The starting design is an antibody Fv that sits against a helix-turn-helix domain-containing protein from Actinomycetes, with the heavy chain making most of the contact. Every structure and outcome here comes from computer prediction, and none from an experiment.

Target: MTRSNARRVVIGSMTIEDVMADLGIARSTFYEWRAKNRAPRCRRLPNGKIRVRIADYESWLDSLSEEAA

Starting design: VH: QVQLVQSGAEVKKPGASVKVSCKASGYLIISHDMSWVRQAPGQGIEWMGWIRPTSGKTNYAQKVQGRVTMTTDRSTSTAYMDLRSLRSDDTAVYYCARPPNLRLIELGVKNANDVWGQGTTVTVSS VL: DVVMTQSPLSLPVTLGQPASISCRSSQSLLHSDGNNRLNWFQQRPGQSPRRLIYKASNRLSGVPDRFSGSGSGTDFTLKISRVEAEDVGFYYCMQDLQSPHTFGGGTKVEIK

Predicted complex (target, then binder):
């Protein structure tokens, strides 16, 4: 979370840049994953910006979980 | 840069409790499990357990089951390990560690590797 | 609990020479997915541990290629092909096949 106000975890939304920063991936990697339906679910806001709900990001992370012993 | 920074050293008496904090920066704390281990003076490493922040699921070593609680606070990006009913053999350096996420590594994710806190010395003596 | 036994306990090595550390488990570490749940850690003097190897033979990013892991079932080996001064410290194997995760007793690597 590099931005202080509009991207707070409490609001429940992340920008694509927030996801990229958290994972340490390039934008091209994120869009490649999106094209292959392997990225977290995205939603387009009325102003045209793309967001990832925290709940959808968590679901995506859980889909990548290994059974931890 | 991913970093885990732990709270400072603690001196406690038998029967007390200690709560060690582990502040995560450089990643969202929900993105990885957090493990806790300890190392008694001059000894090897003992696993205490882990927490999965997305669900709050925990898995504790039987030796500390019933005396330990591991939690996370998303708003402060901090993990906690609370150990109660302290005994002299709880004297150790306590570490938080973010284990690697192997599925993310296979996807080419760079921020999925092993990360360790600096350690917190807890001394339990009468 | 799965008991992890390391040998040797102390390993003096000449710089530039190979080093080999053995780890034995009291039961097989082979998971149903075909991978051995065995890890190797390094702890340099005064530092936190760090993981070098996962699933018996896979190096983590940033770990020099002079470190290699091998073995399966109950017998595992960590090799350092050419020991450097920065390799001094303790090395631990650890199983994460089942709870509790358990570590070996450690091997001290030092330069003679």
């Amino acid at each position: 979370m590099t931005r202080s106000n509009a991207r707070r975890v409490v609001i429940g939304s992340m920008t694509i840049e927030d996801v990229m920063a958290d994972l340490g991936i390039a934008r091209s990697t994120f869009y490649e994953w999106r094209a292959k339906n392997r990225a977290p679910r995205c939603r387009r806001l009325p102003n045209g910006k793309i967001r990832v709900r925290i709940a959808d990001y968590e679901s995506w992370l859980d889909s990548l979980s290994e059974e931890a012993a | 840069q991913v970093q885990l920074v732990q709270s400072g050293a603690e001196v406690k008496k038998p029967g007390a409790s200690v709560k060690v904090s582990c502040k995560a920066s450089g990643y969202l704390i929900i993105s990885h499990d957090m493990s806790w281990v300890r190392q008694a003076p001059g000894q090897g490493i003992e696993w205490m357990g882990w927490i999965r922040p997305t669900s709050g699921k925990t898995n504790y070593a039987q030796k500390v089951q019933g005396r330990v609680t591991m939690t996370t606070d998303r708003s402060t990006s901090t993990a906690y390990m609370d150990l109660r009913s302290l005994r002299s053999d709880d004297t150790a350096v306590y570490y938080c560690a973010r284990p690697p996420n192997l599925r993310l590594i296979e996807l080419g994710v760079k921020n999925a590797n092993d990360v360790w806190g600096q350690g917190t010395t807890v001394t339990v003596s009468s | 609990d799965v008991v992890m036994t390391q040998s040797p306990l102390s390993l003096p090595v000449t710089l530039g020479q190979p080093a080999s550390i053995s780890c034995r488990s009291s039961q097989s570490l082979l998971h149903s997915d075909g991978n051995n749940r065995l890890n190797w850690f390094q702890q340099r003097p005064g530092q936190s541990p760090r993981r070098l190897i996962y699933k018996a033979s896979n190096r983590l990013s940033g770990v020099p290629d002079r470190f290699s892991g091998s073995g399966s079932g109950t017998d595992f080996t960590l090799k350092i092909s050419r020991v450097e001064a920065e390799d001094v410290g303790f090395y631990y194997c650890m199983q994460d096949l089942q709870s509790p995760h358990t570590f070996g007793g450690g091997t001290k690597v030092e330069i003679k």

Numbering runs sequentially along each chain and follows no antibody scheme. In CDR-H3, heavy-chain L104, L107 and V109 cover a hydrophobic patch formed by target L23, W33, W60 and L64. Heavy-chain L28, S31 and N111 gather around target D22, while heavy-chain T54 and R74 meet the acidic target residues E58 and D62. Both chains reach the target's tail, E66 to A69. Each design is built on the best so far, called the template, and compared with it.

Problem: With heavy-chain L28R, N101S and L102D, is the design predicted to hold onto the target as well as before?

Solution: No, it is predicted to hold less well, and the template stays. Heavy-chain L28 rests against target M14, D22 and Y57, whereas arginine keeps only D22 and loses the backbone hydrogen bond to it. Heavy-chain N101S gives up a faint touch on target L64. Heavy-chain L102D replaces packing against target E66 with a negative charge beside that acid. Lost hydrophobic contact and repulsion probably both contribute.

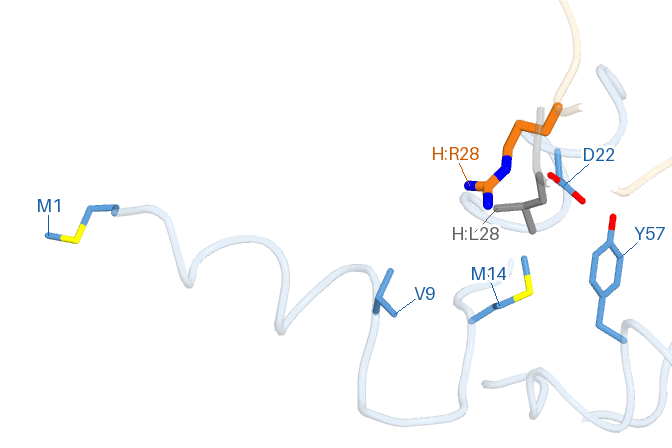
Heavy-chain L28R near target M14, D22 and Y57, with the old side chain gray, the new one orange and target residues blue. Dashes in these pictures mark polar contacts in a single prediction; the text counts only contacts that most of the models share.

Problem: Does a design with heavy-chain S31K, L104T and N111L gain or lose predicted affinity?

Solution: It loses a great deal of predicted affinity and is dropped. In the template, heavy-chain S31 and N111 hydrogen-bond to target D22, and heavy-chain L104 nestles among target L23, W60 and L64. The variant cannot be placed reliably, so its contacts are unknown. Threonine may be too small and polar for that patch, and leucine cannot make asparagine's side-chain hydrogen bond.

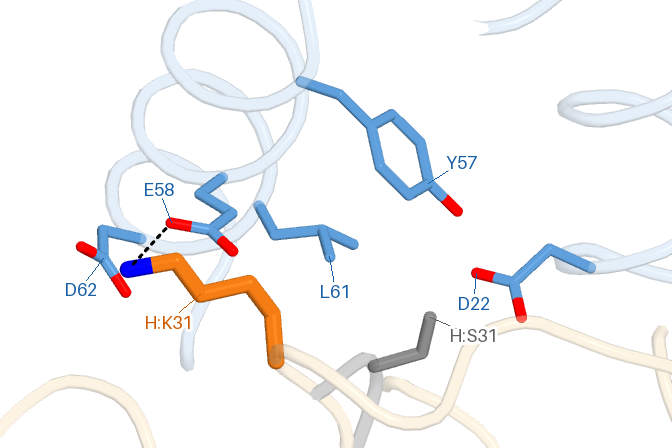
Heavy-chain S31K with target D22, E58 and L61.

Problem: If we swap in heavy-chain Y27P, S31K and N111Y, does the modelled hold change?

Solution: Yes, the modelled hold weakens, so we keep the template. All three original residues meet target D22, though heavy-chain Y27 only grazes it. Now the proline has no stable partner, the lysine turns to target E58 and L61, and the tyrosine lies against target L23 and G24. Heavy-chain L28 also loses its bond to target D22. The lysine's new salt bridge with target E58 apparently cannot repay these losses.

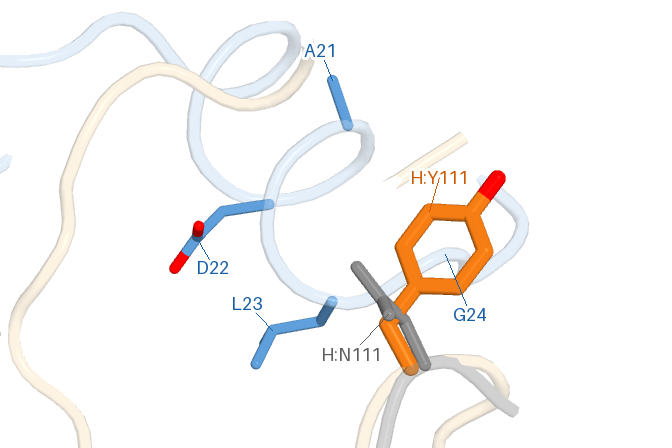
Heavy-chain N111Y beside target D22, L23 and G24.

Problem: A colleague expects heavy-chain R52N and L104E with light-chain H101I to bind more poorly. Do the predictions agree?

Solution: Yes, predicted binding is far poorer, and the design is set aside. No trustworthy pose emerges. Heavy-chain R52 and light-chain H101 ordinarily bond to the backbone of target E66 and A69, respectively, and both bonds are put at risk. Glutamate at heavy-chain 104 would also bury a charge among hydrophobic side chains, which is probably costly.

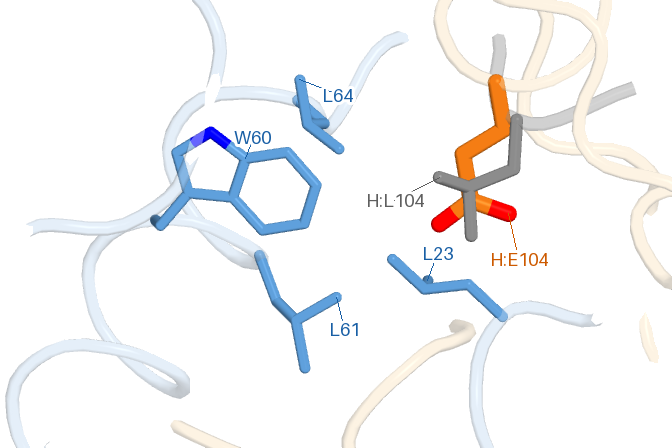
Heavy-chain L104E with target L23, W60, L61 and L64.

Problem: With heavy-chain D33G and L102M and light-chain D96S, should we expect the binder to hold on as well as the template?

Solution: No, its predicted hold is weaker, and the template stands. The glycine, like the aspartate before it, makes no lasting contact. The methionine lies against target E67 where leucine meets E66, and the serine trades a faint touch on target A69 for contacts with E67 and A68. The pose shifts, bringing new salt bridges but breaking hydrogen bonds from heavy-chain R52 and T54 to target E66 and D62. The exchange seems unfavorable overall.

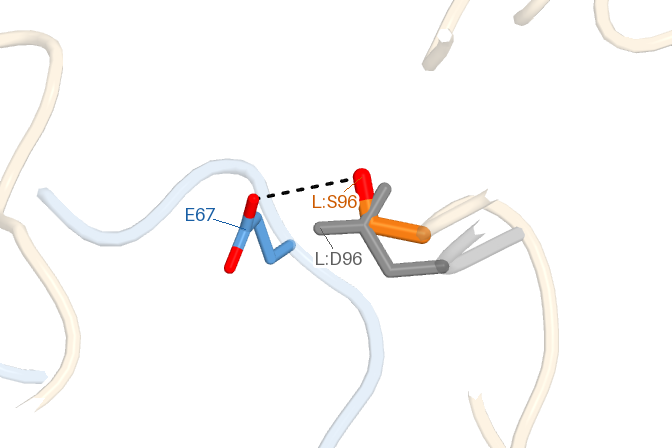
Light-chain D96S near target E67, with the old binder laid onto the new pose.

Problem: Is computed affinity gained or lost with heavy-chain L28Q, T54H and V109I?

Solution: Computed affinity falls sharply, and none is kept. The glutamine touches target L23 in place of leucine's M14, D22 and Y57. The histidine retains the hydrogen bond to target D62 but leaves E58, which also loses its contacts with heavy-chain I30 and R74. The isoleucine keeps target W33 while exchanging L23 for I25. Letting go of target M14 and E58 may explain the fall.

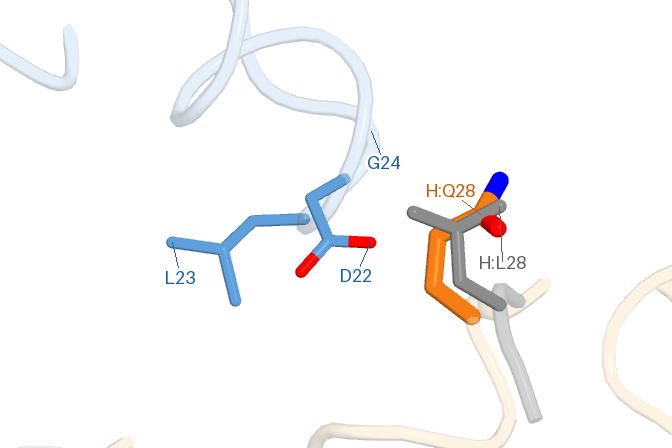
Heavy-chain L28Q near target D22, L23 and G24, with the old binder laid onto the new pose.

Problem: Suppose we introduce heavy-chain G26L and V109F with light-chain H101W. Is the predicted hold any different?

Solution: Yes, it is predicted to be much weaker, so the template remains. Heavy-chain G26 has no regular partner, but heavy-chain V109 fits against target L23 and W33, and light-chain H101 bonds to the backbone of target A69. The larger rings may crowd these sites, although without a dependable pose that is conjecture.

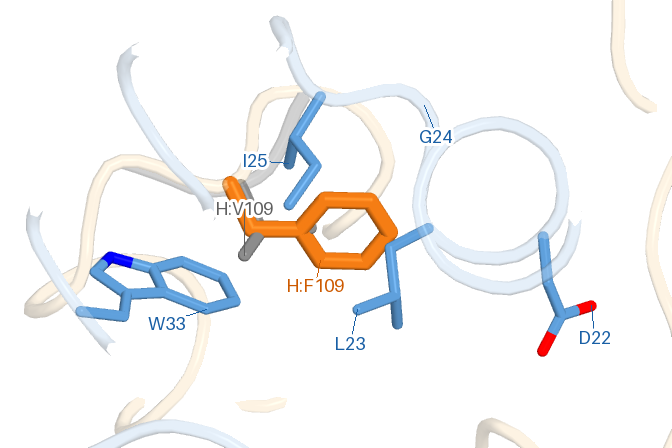
Heavy-chain V109F with target L23, I25 and W33.

Problem: Is a colleague justified in expecting poorer binding from heavy-chain L28G and T54I with light-chain S99P?

Solution: Yes, modelled binding is far poorer, and we discard the design. Its placement is uncertain. Glycine has no side chain to lay against target M14 and Y57, and isoleucine lacks the hydroxyl that threonine can offer target D62. Light-chain S99 only brushes target A69, though proline could reshape its loop.

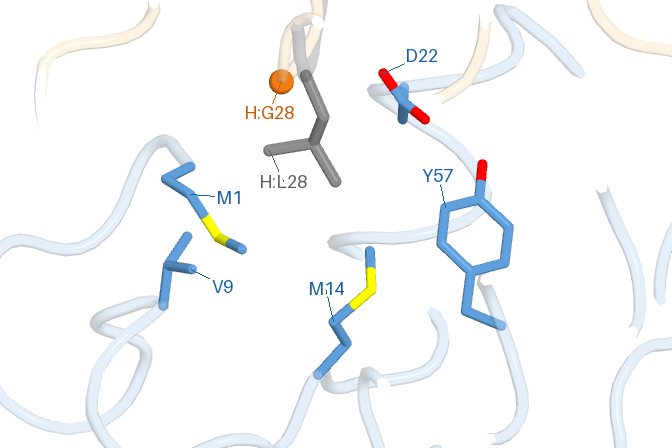
Heavy-chain L28G near target M14, D22 and Y57, with the variant laid onto the earlier pose.

Problem: Does the modelled binder hold on as well as before with heavy-chain R52Y and L102I and light-chain R37S?

Solution: No, its modelled hold is much weaker, and the template is unchanged. All three original residues meet target E66: heavy-chain R52 bonds to its backbone, heavy-chain L102 leans on it, and light-chain R37 skims it. The variant has no reliable pose, but removing two positive charges beside an acidic tail is a plausible cause.

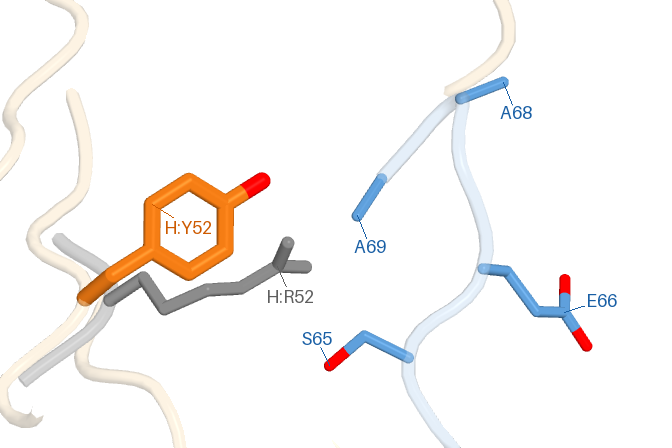
Heavy-chain R52Y with target S65, E66, A68 and A69.

Problem: Does heavy-chain S55K alone gain or lose predicted affinity?

Solution: Neither; predicted affinity is about the same, and serine stays. The serine has no lasting contact, and the lysine only just reaches target D62. Light-chain R37 gains a salt bridge with target E66, to no evident benefit. This position probably lies too near the rim to matter much.

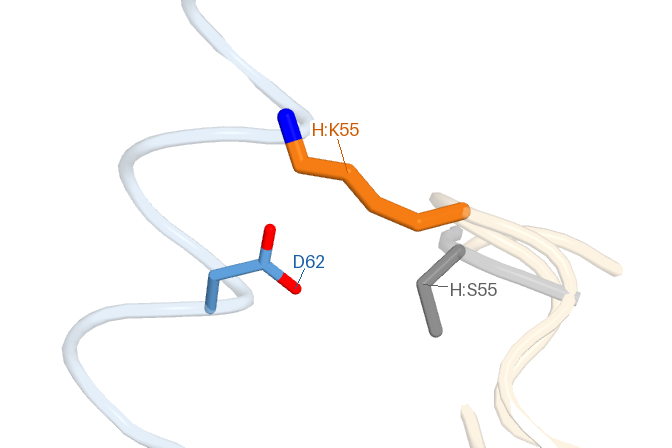
Heavy-chain S55K near target D62.

Problem: If we swap in heavy-chain Y27R, L107D and V109P, is the binder expected to hold on any differently?

Solution: Yes, it is expected to hold far less well, and the design is dropped. Heavy-chain Y27 scarcely meets target D22, but heavy-chain L107 and V109 both press on target W33, and on target L64 and L23 respectively. No convincing new pose is found. Aspartate likely suits this oily surface poorly, and proline may distort the loop covering it.

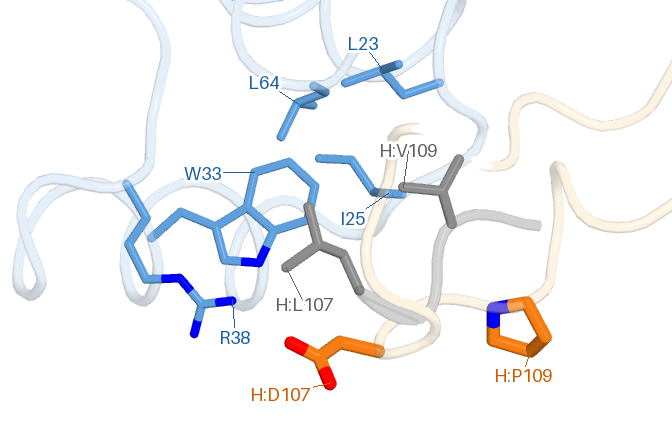
Heavy-chain L107D and V109P near target L23, W33 and L64, with the variant laid onto the earlier pose.

Problem: A colleague thinks heavy-chain S31T and W50V with light-chain D96T will bind more poorly. Is that the prediction?

Solution: No, it is predicted to bind more strongly and becomes the template. Heavy-chain T31 keeps the hydrogen bond to target D22 and, with its extra methyl group, adds packing on target D22 and L61. Heavy-chain V50 rests on target A69, replacing tryptophan's packing on A68 and bond to A69. Light-chain T96 bonds to and lies against target E67, where aspartate only grazes A69. Removing an acid near the acidic tail plausibly helps, but the substitutions arrive together and none can claim the credit.

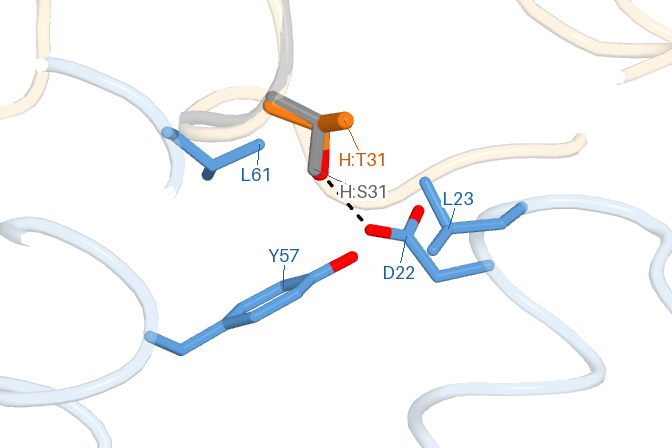
Heavy-chain S31T with target D22, Y57 and L61.

Problem: With heavy-chain H32Y, does the computed hold match that of the new template?

Solution: Yes, the computed hold is even better, and the tyrosine is carried forward. Neither side chain makes steady contact with the target. Relative to the template, heavy-chain L104 and L107 gain packing on target L23 and W33, while other CDR-H3 contacts lapse. The effect may be indirect, as the contacts do not clearly explain it.

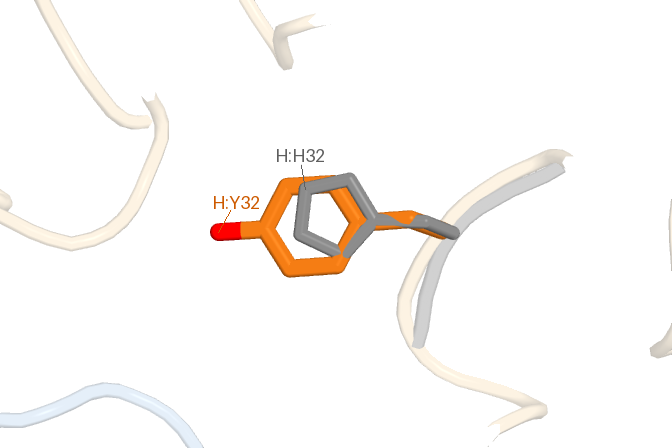
Heavy-chain H32Y, with no target residue near enough to draw.

Problem: Is predicted affinity gained or lost with heavy-chain K110P and light-chain K55R and L60F?

Solution: Predicted affinity rises, and all three join the template. Heavy-chain K110 has no stable partner, whereas proline sits against target G24 and may stiffen the loop. Light-chain R55 preserves lysine's salt bridge with target E66, and light-chain position 60 stays out of contact. Heavy-chain V109 takes over from L104 on target L23, and heavy-chain R52 gains a bond to target S65. We cannot separate the three contributions.

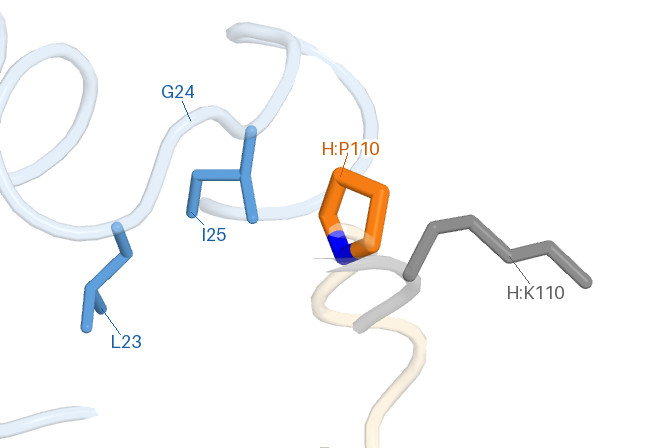
Heavy-chain K110P beside target L23, G24 and I25.

Problem: If we swap in heavy-chain S55K with light-chain H31S and H101R, does the modelled hold change?

Solution: Not really; the modelled hold is comparable, so the template stays. The lysine now forms a salt bridge with target D62, and light-chain position 31 remains without a partner. Light-chain H101R trades a bond to the backbone of target A68 for a glancing touch on E67. Heavy-chain L102 and R103 also release target E66, so gains and losses may cancel.

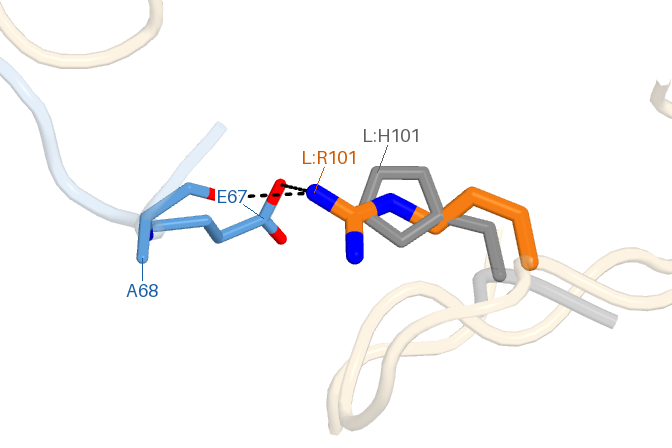
Light-chain H101R near target E67 and A68.

Problem: Would you side with a colleague who expects poorer binding from heavy-chain R52K and P110G with light-chain R37Y?

Solution: Yes, predicted binding is poorer, and none is kept. The lysine preserves the hydrogen bond to target S65, but glycine loses proline's contact with target G24. The tyrosine offers target E66 a hydrogen bond in place of a salt bridge and packing, and heavy-chain V50 and N59 let go of target A69. A looser loop and weaker charge pairing are both possible causes.

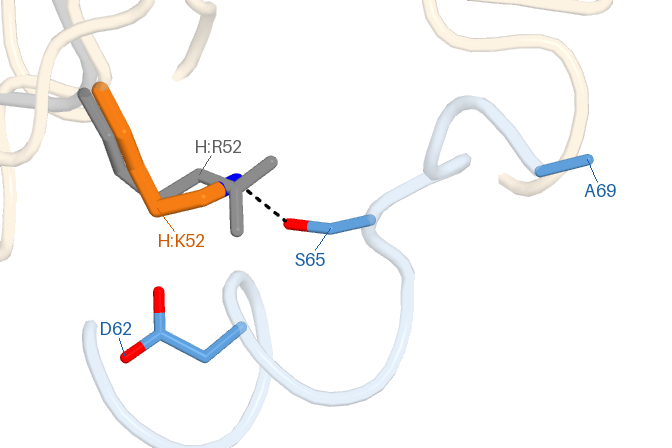
Heavy-chain R52K with target D62, S65 and A69.

Problem: With heavy-chain T31S and light-chain R55K and T96D, is the binder predicted to hold on as well as before?

Solution: No, restoring these starting residues weakens the predicted hold, and the template stands. The serine still bonds to target D22 but no longer packs against it. The lysine hardly reaches target E66, losing arginine's salt bridge, and the aspartate abandons threonine's contacts with target E67 and A68, perhaps through repulsion. This supports the three earlier substitutions as a group.

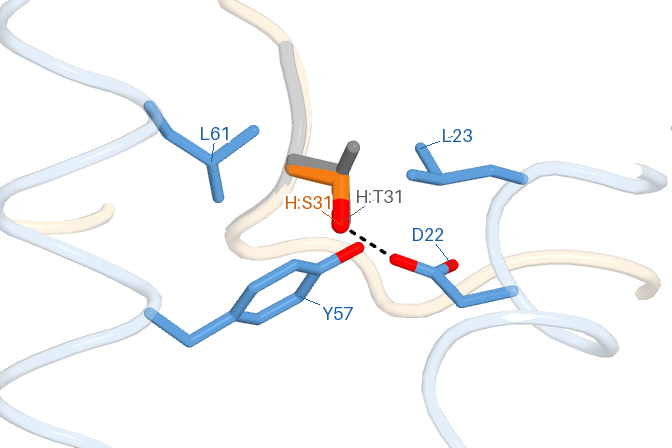
Heavy-chain T31S with target D22, Y57 and L61.

The best design overall therefore carries heavy-chain S31T, H32Y, W50V and K110P with light-chain K55R, L60F and D96T. It is predicted to bind far better than the start, and its interface is modelled with confidence.

Final design: VH: QVQLVQSGAEVKKPGASVKVSCKASGYLIITYDMSWVRQAPGQGIEWMGVIRPTSGKTNYAQKVQGRVTMTTDRSTSTAYMDLRSLRSDDTAVYYCARPPNLRLIELGVPNANDVWGQGTTVTVSS VL: DVVMTQSPLSLPVTLGQPASISCRSSQSLLHSDGNNRLNWFQQRPGQSPRRLIYRASNRFSGVPDRFSGSGSGTDFTLKISRVEAEDVGFYYCMQTLQSPHTFGGGTKVEIK

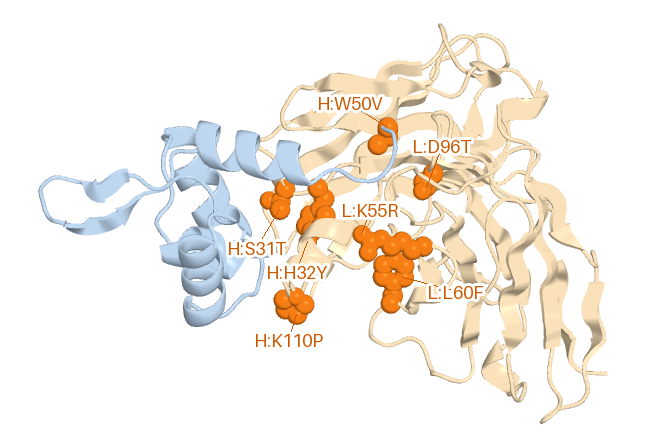
The whole final complex, with the target pale blue, the binder pale orange and side chains that differ from the start as orange spheres.

What, then, does this target want? The predictions favor aliphatic side chains at heavy-chain 104, 107 and 109 over target L23, W33, W60 and L64, with heavy-chain P110 against target G24. Around target M14 and D22 they favor leucine at heavy-chain 28 and a small hydroxyl-bearing residue at 31, with tyrosine at 32 helping without direct contact. Along the target's acidic stretch from E58 to E67, they favor hydrogen-bond donors and positive charges: heavy-chain R52, T54, R74 and R103, and light-chain R37, R51, R55 and T96. An extra lysine at heavy-chain 55 brings no clear gain.

Most substitutions come in groups, so the warnings are inferences. The predictions disfavor charged or polar residues on the hydrophobic patch, acids facing the tail, bulky rings at heavy-chain 109, and changes that give up the hydrogen bonds to target D22.